# Side-chain changes at the interface of an antibody and a bacterial toxin

The starting design was an antibody Fv, a pair of VH and VL domains, set against a mostly helical patch on a bacterial toxin.

Toxin sequence: MQTSPAIPRREDNPCPSPIAAWQQLMTYLLEKHYGLMLNDTPFCEENVIQEHIDAGITLVNAVNFLVEKYELVRIDRDGFNWQEQSPFLTAVDVLRARRATGLLKA

Starting design: VH: QVQLVQSGAEVKKPGASVKVSCKASGYNFALFAHNWMRQAPGQGLEWMGWILAKLRKLTYADKFQGRVTFTLDTSISTAYMELSRLRSDDTAVYYCAREPANMFSGFAYWGQGTLVTVSS VL: DVVMTQSPLSLPVTLGQPASISCRSSQSLLDSNGYTWLHWYLQKPGQSPQLLIYLASNRASGVPDRFSGSGSGTDFTLKISRVEAEDVGVYYCMQSLQTPPTFGQGTKLEIK

Co-folded model of the target and the binder:
Amino acid sequence: MQTSPAIPRREDNPCPSPIAAWQQLMTYLLEKHYGLMLNDTPFCEENVIQEHIDAGITLVNAVNFLVEKYELVRIDRDGFNWQEQSPFLTAVDVLRARRATGLLKA
Amino acid sequence: QVQLVQSGAEVKKPGASVKVSCKASGYNFALFAHNWMRQAPGQGLEWMGWILAKLRKLTYADKFQGRVTFTLDTSISTAYMELSRLRSDDTAVYYCAREPANMFSGFAYWGQGTLVTVSS
Amino acid sequence: DVVMTQSPLSLPVTLGQPASISCRSSQSLLDSNGYTWLHWYLQKPGQSPQLLIYLASNRASGVPDRFSGSGSGTDFTLKISRVEAEDVGVYYCMQSLQTPPTFGQGTKLEIK
């Protein structure tokens, strides 16, 4: 029952624009790790995403700057010292998001 | 088109308070931090702090802590800065500025400025 | 607070000639991710400041390519390859790595 459908191969999906790829990944990451919708953040505005891309800012760093400024807390942490755990996204979090959304090259 | 339109010039006496408004248009007001700066005549720029409506977060620069208050009215997309116990050295042009969604790009969008003159 | 020191404070320039403005910070503006939190603004006479360069070297939208920024660590430079009459005003550097964000004293660019 828990068999996932096959993830489409990348050559089967048109390559999304960089902005569209960022929106899909950020939507996943914000909802999964922080309980936020993209519309709760300035990243819902395409020009904001474009400014980050133009500056050479990685997606993980863009979200982590938001995490730091807004003092966001992970909702997927547990353990007795959860308050001491880092609130930031890791490279593993982003890789998992790319796999879940089918955006491994984005 | 992003615009920030500030309230008009004010003349105040020492000891009074002033409240400067900054009306935003062309973007979702609640999602962006709004910063306040000032510029005394012939002087450089000084940051006073910022406020963000969506998460109700703010910071005051230490120099102004206890004298400045930031508020918002999201229904009219307007930010306010109130400075109390005015002194003559508070004479300056006060600016609001929208930060981009992050902290990376500096202040790209500024209001036109509001001159506050404090004189006896 | 991070102190930002600009030089020169006054810069008379002949039209069509290059101009260069220096900015030095009292501590490094390079973060652990490799980003340099230094920005340049132009305040034209009677106007509010406008962003020219962000993160040391990126031109803001609508800024002509005759403007360029460089530097890292504590030493930064804004260059104008050919000064035009519309470039008159006061130039500020600003750091945003540390709270409070702080500005340089300004460099007044004038046409001779």

Numbering runs sequentially along each chain, without an antibody numbering scheme. Antibody residues are marked VH or VL, and unmarked residues belong to the toxin. Every structure and effect on binding here was computed rather than measured.

In the starting model, VH L31 and VH F32 lay along D40, T41 and P42, and VH K54 formed a salt bridge with D40. VH L52, VH L55 and VH K57 gathered around Y70, while VH E99 paired with K69. VH M103, VH F104, VL Y35 and VL W37 surrounded F65. Each variant was compared with its parent, the best design up to that point.

1. Carrying VH L52F, the modelled complex appeared about as stable as the parent's. Leucine and phenylalanine both rested against Y70, and VH F104 picked up a contact with E51. The aromatic ring offered no evident advantage, so the leucine stayed.

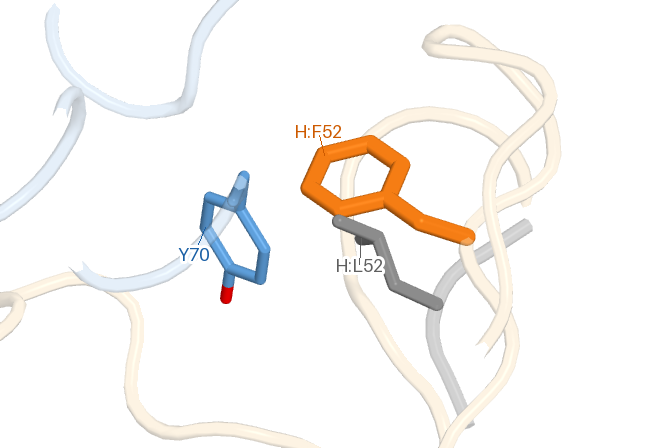
VH L52F beside Y70, with the old side chain in gray, the new one in orange and the toxin's residues in blue. Throughout, dashed lines are the polar contacts of just the one model drawn; the text follows the consensus of the predictions, so the two can differ.

2. The VH K57F variant was predicted to bind less favorably than the parent. Lysine had leaned on Y70 and hydrogen-bonded to its backbone. Phenylalanine touched both Y70 and L72 but could not make that bond, which was probably worth more than the added packing.

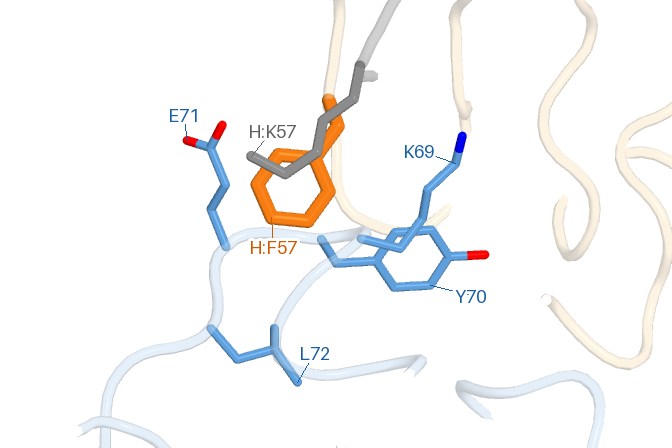
VH K57F with toxin residues K69, Y70, E71 and L72.

3. With VH F32R in place, predicted binding was about the same as the parent's. Arginine kept the contact with P42, perhaps because its long stem and flat tip can cover a proline much as a ring does.

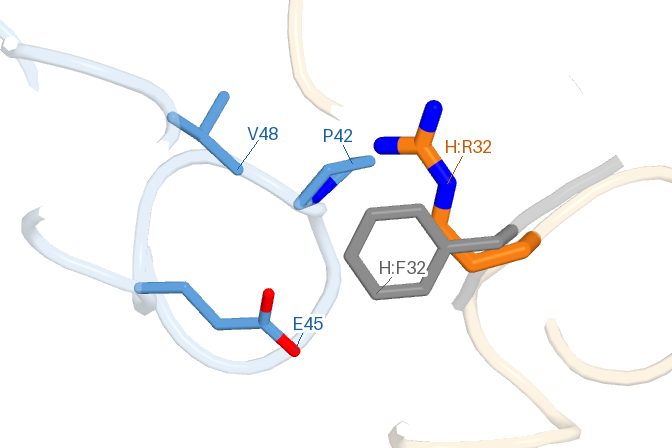
VH F32R with toxin residues P42, E45 and V48.

4. VH A101K probably made a worse binder, according to the calculation. This CDR-H3 alanine had only grazed P42 and V48. The lysine variant could not be placed reliably on the toxin, so its contacts offered no explanation.

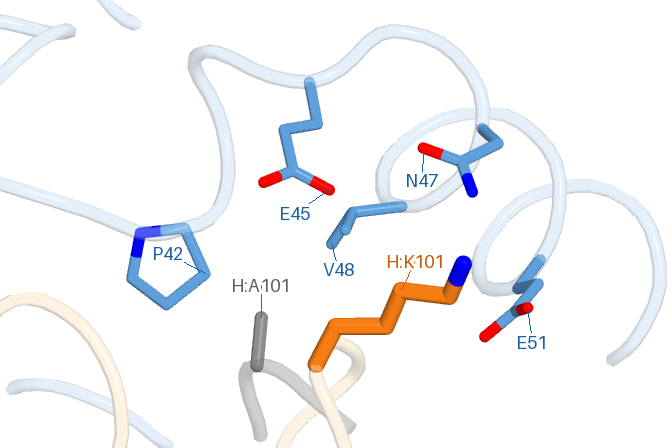
VH A101K near toxin residues P42, N47, V48 and E51.

5. Carrying VL N33Q, the complex looked about as stable as the parent's in the model. Glutamine extends the same amide by one carbon, and both side chains lay against N61. The extra reach found no new partner.

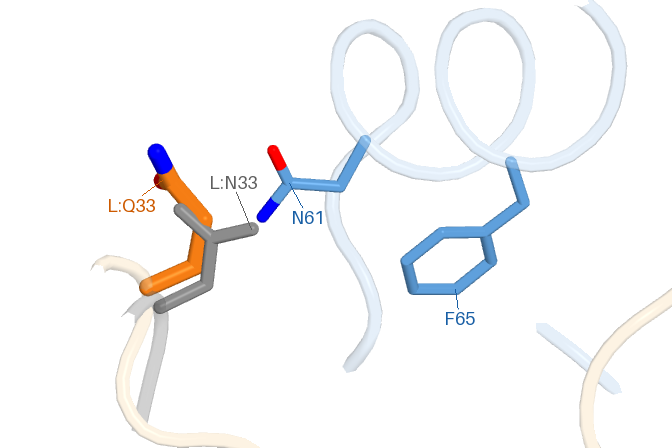
VL N33Q with toxin residues N61 and F65.

6. The VH L52Q variant was predicted to bind about as favorably as the parent. Polar glutamine met Y70 as leucine and phenylalanine had, suggesting that this CDR-H2 position tolerated quite different chemistries.

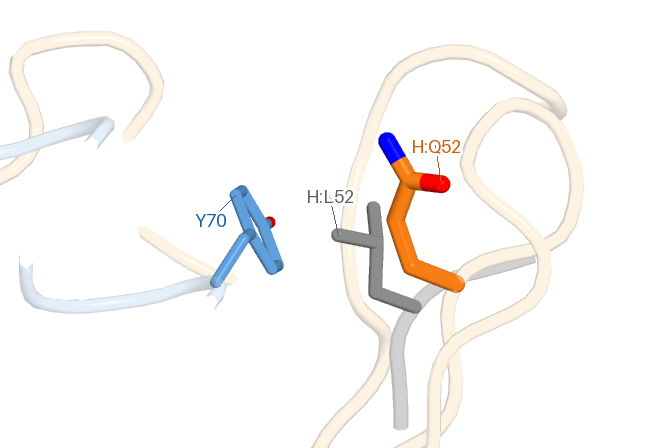
VH L52Q beside the toxin's Y70.

7. With VH N102D in place, predicted binding was weaker than the parent's. The asparagine, in CDR-H3, had made only glancing contact with H52. A new negative charge near E51 may have been unwelcome, but without a dependable model of the complex that remained a guess.

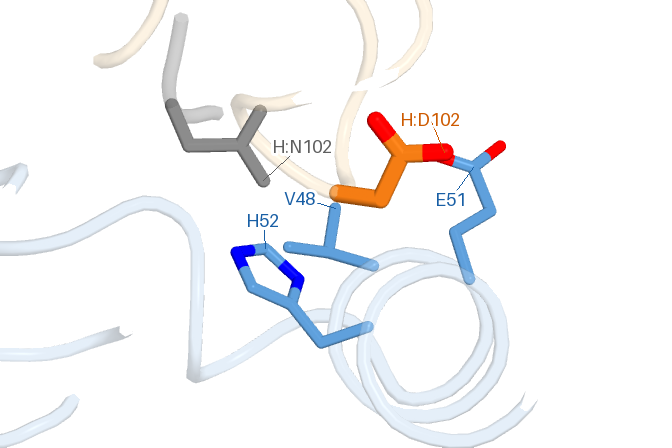
VH N102D laid onto the parent's pose, with toxin residues V48, E51 and H52.

8. VL Y35F was predicted to make a better binder and became the parent. The CDR-L1 tyrosine had touched I57, N61 and F65, with a hydrogen bond to N61. Phenylalanine gave up that bond and kept I57 and F65, nonpolar neighbors that may suit a ring without a hydroxyl. Elsewhere, the VH A33 backbone gained a hydrogen bond to Y70 and VH T59 gained one to E71, while VH K57 lost its bond to the Y70 backbone. The benefit may therefore have been partly indirect.

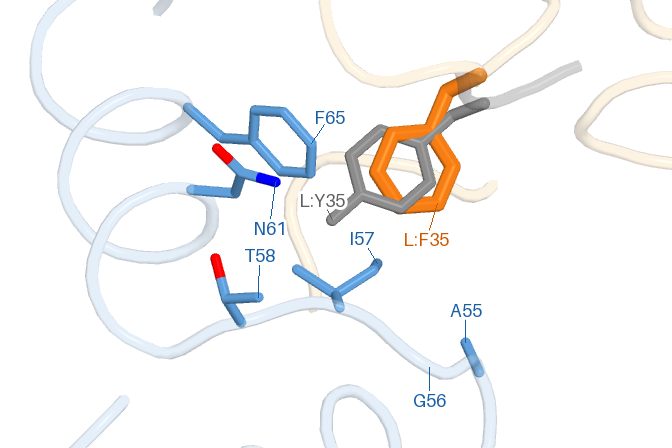
VL Y35F among toxin residues including I57, N61 and F65.

9. Carrying VH M103W, the modelled complex appeared less stable than the parent's. Methionine had lain against L66, K69 and Y70, whereas tryptophan met P42, F43, F65 and L66. Hydrogen bonds from VH A33 to Y70 and VH T59 to E71 disappeared, and VH K57 switched from the backbone of E71 to that of Y70. The rigid, bulky ring seemed to fit at its neighbors' expense.

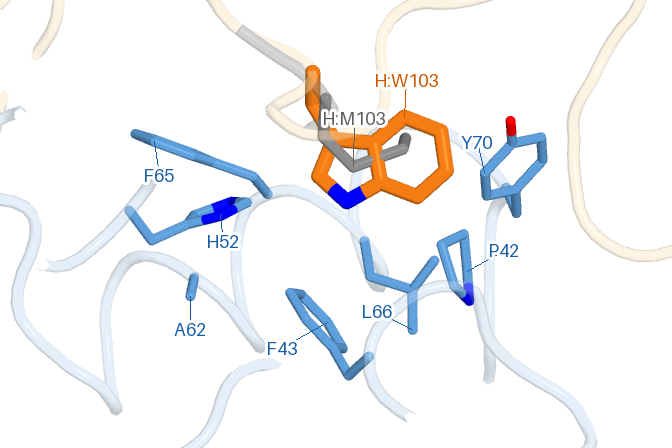
VH M103W among toxin residues including P42, F43, F65, L66 and Y70.

10. The VH L55H variant was predicted to bind far less favorably than the parent. Leucine had pressed against Y70, and the histidine variant yielded no trustworthy pose. A polar ring may be a poor substitute for an aliphatic side chain here, though no contacts could confirm it.

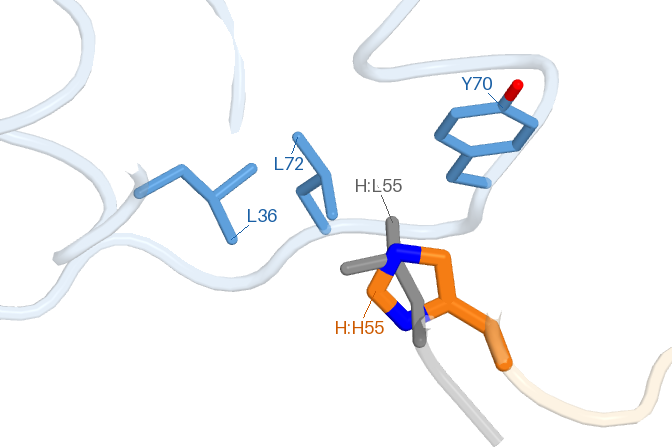
VH L55H with toxin residues L36, Y70 and L72.

11. With VH L55V in place, computed binding roughly matched the parent's. Valine still reached Y70, but the antibody shifted. VH L31 gained contact with P42 and a backbone hydrogen bond to Y70, and VH F32 reached V48, while VH A33 and VH W50 let go of Y70. A smaller aliphatic side chain seemed acceptable, but the change was not kept.

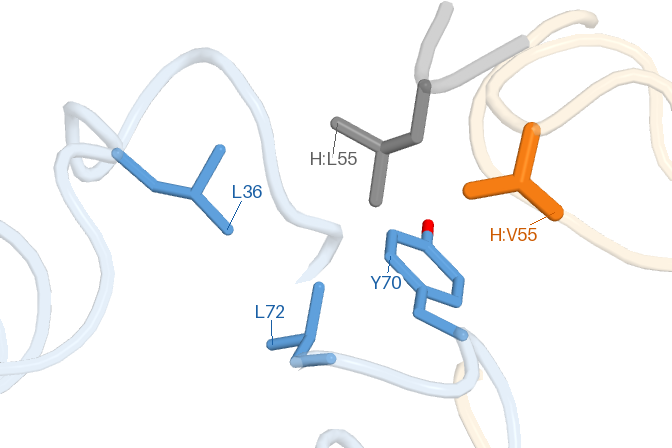
VH L55V with toxin residues L36, Y70 and L72.

12. VH F104L came out of the calculation as a probably poorer binder. The CDR-H3 phenylalanine had spanned E51, H52, A55 and I57, while leucine reached only I57 and F65. Hydrogen bonds from VH A33, VH T59 and VH N102 were lost too, suggesting that the broad ring helped seat the wider interface.

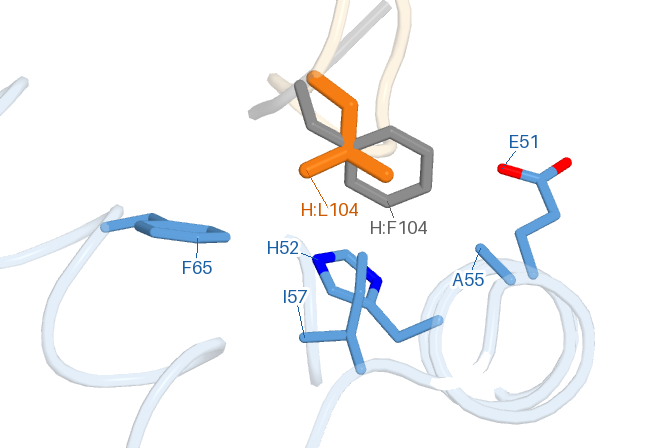
VH F104L with toxin residues E51, H52, A55, I57 and F65.

13. Carrying VH A33E, the modelled complex appeared more stable than the parent's, and the change was carried forward. The CDR-H1 alanine had touched Y70 and bonded to it through the backbone. Glutamate formed a salt bridge with K69 and a hydrogen bond with Y70, and this match to neighboring polar side chains probably explained the gain. Other bonds rearranged: VH K57 returned to the Y70 backbone, VH T59 released E71, and the VH A101 backbone replaced VH N102 as a partner for E51.

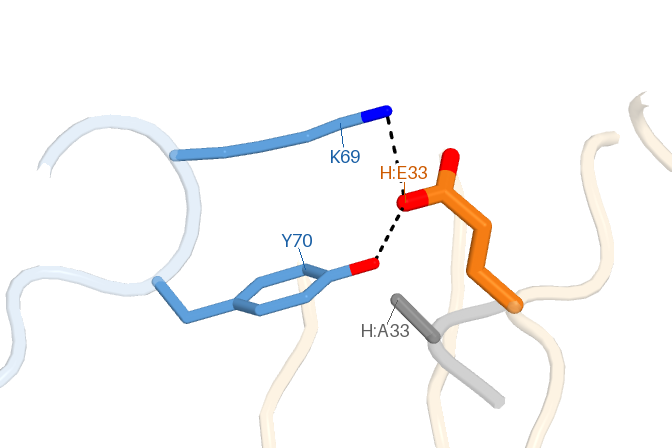
VH A33E with toxin residues K69 and Y70.

14. The VH F32L variant was expected to bind less favorably than the parent. Leucine still touched P42, but VH L31 lost that contact, VH A101 left V48, and VH E33 lost its hydrogen bond to Y70. Gains elsewhere, including a bond from VH N102 to E51, apparently fell short. Since arginine was tolerated in an earlier parent, this position may need reach or a flat surface more than aromaticity.

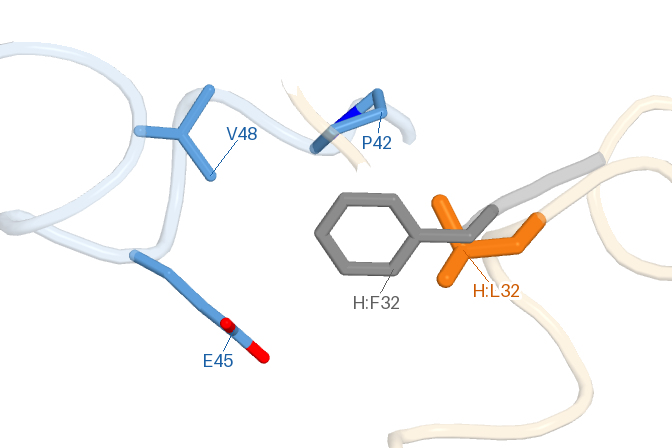
VH F32L with toxin residues P42, E45 and V48.

15. With VH H34I in place, predicted binding was essentially unchanged. Neither side chain made lasting contact with the toxin, and added packing between neighboring VH E33 and Y70 brought no clear benefit.

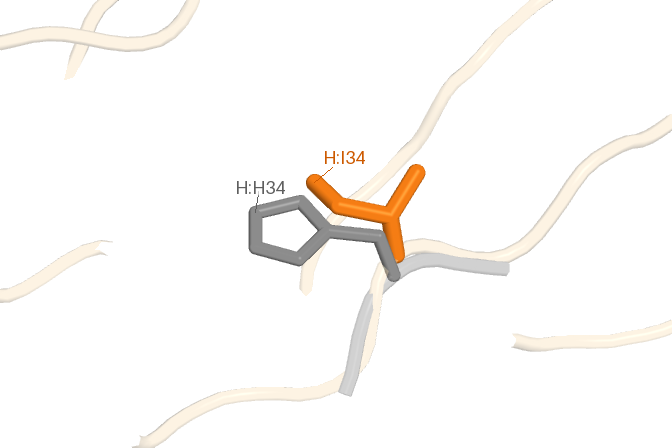
VH H34I, with no toxin residue close enough to be drawn.

16. VH E99L was predicted to make a far better binder and became the parent. The change removed a salt bridge to K69, which the leucine only brushed. VH E33, however, now packed against both K69 and Y70. The backbone bond to E51 passed from VH A101 to VH N102, which lost its bond to H52. With VH E33 already pairing with K69, a second glutamate may have cost more in repulsion and lost hydration than it returned. The contacts alone did not explain so large a gain.

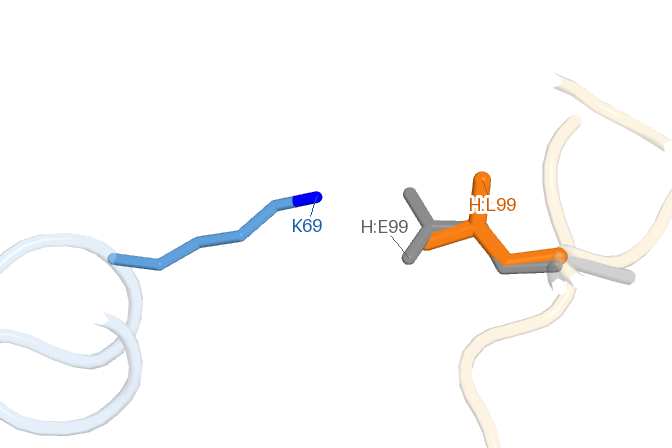
VH E99L beside the toxin's K69.

17. Carrying VH A101D, the modelled complex appeared about as stable as the parent's. Aspartate kept alanine's contacts with V48 and E51 and added a hydrogen bond to N47. It also put a negative charge close to E51, which may have cancelled the benefit.

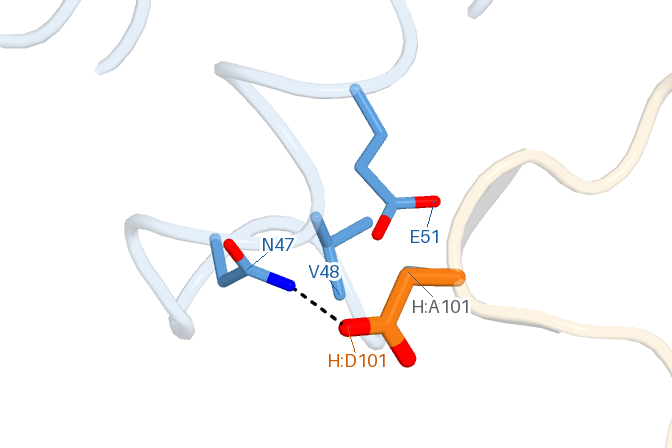
VH A101D with toxin residues N47, V48 and E51.

18. The VH A101Y variant was predicted to bind about as favorably as the parent, so alanine stayed. Tyrosine covered N47 as well as V48 and E51, to no clear advantage. Its tolerance suggested that bulk alone had not been the trouble with lysine, although lysine was tried in a different parent.

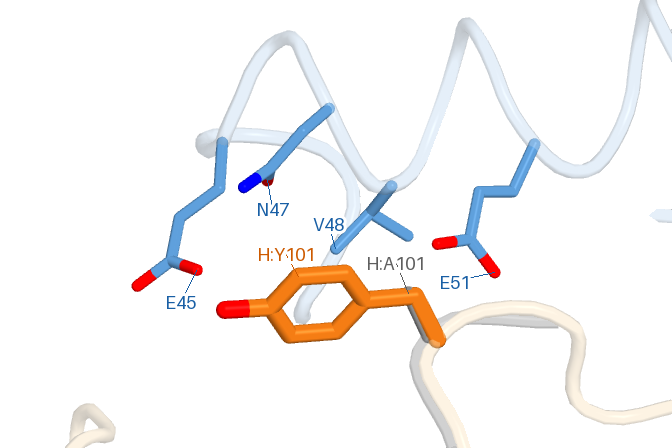
VH A101Y with toxin residues E45, N47, V48 and E51.

The best design overall was variant 16, carrying VL Y35F + VH A33E + VH E99L. Its interface was modelled with confidence, and its predicted binding was far better than the starting design's.

Final design: VH: QVQLVQSGAEVKKPGASVKVSCKASGYNFALFEHNWMRQAPGQGLEWMGWILAKLRKLTYADKFQGRVTFTLDTSISTAYMELSRLRSDDTAVYYCARLPANMFSGFAYWGQGTLVTVSS VL: DVVMTQSPLSLPVTLGQPASISCRSSQSLLDSNGFTWLHWYLQKPGQSPQLLIYLASNRASGVPDRFSGSGSGTDFTLKISRVEAEDVGVYYCMQSLQTPPTFGQGTKLEIK

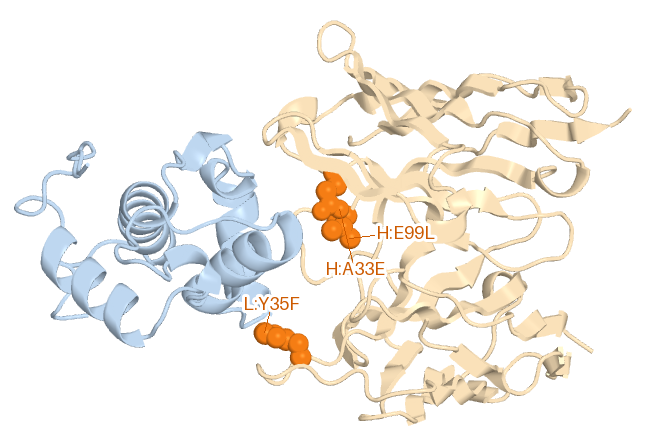
The whole final complex, with the toxin in pale blue, the antibody in pale orange and the side chains that differ from the start as orange spheres.

## What this toxin wants from a binder

Around K69 and Y70, the predictions favor a glutamate at VH 33 that engages both, together with leucine in place of a second acid at VH 99. That leucine was tried only with VH E33 present. They also favor an aliphatic side chain at VH 55 against Y70, and a lysine at VH 57 that can bond to the toxin's backbone.

On the nonpolar surface around I57 and F65, the models prefer phenylalanine at VL 35 and VH 104, with flexible methionine at VH 103. Over P42, phenylalanine or arginine serves at VH 32. There appears to be more freedom at VH 34, VH 52 and VL 33, and VH 101 accepts alanine, aspartate or tyrosine.

The predictions argue most strongly against histidine at VH 55. They also disfavor shrinking VH F32 or VH F104 to leucine, placing phenylalanine at VH 57 or tryptophan at VH 103, and introducing lysine at VH 101 or aspartate at VH 102.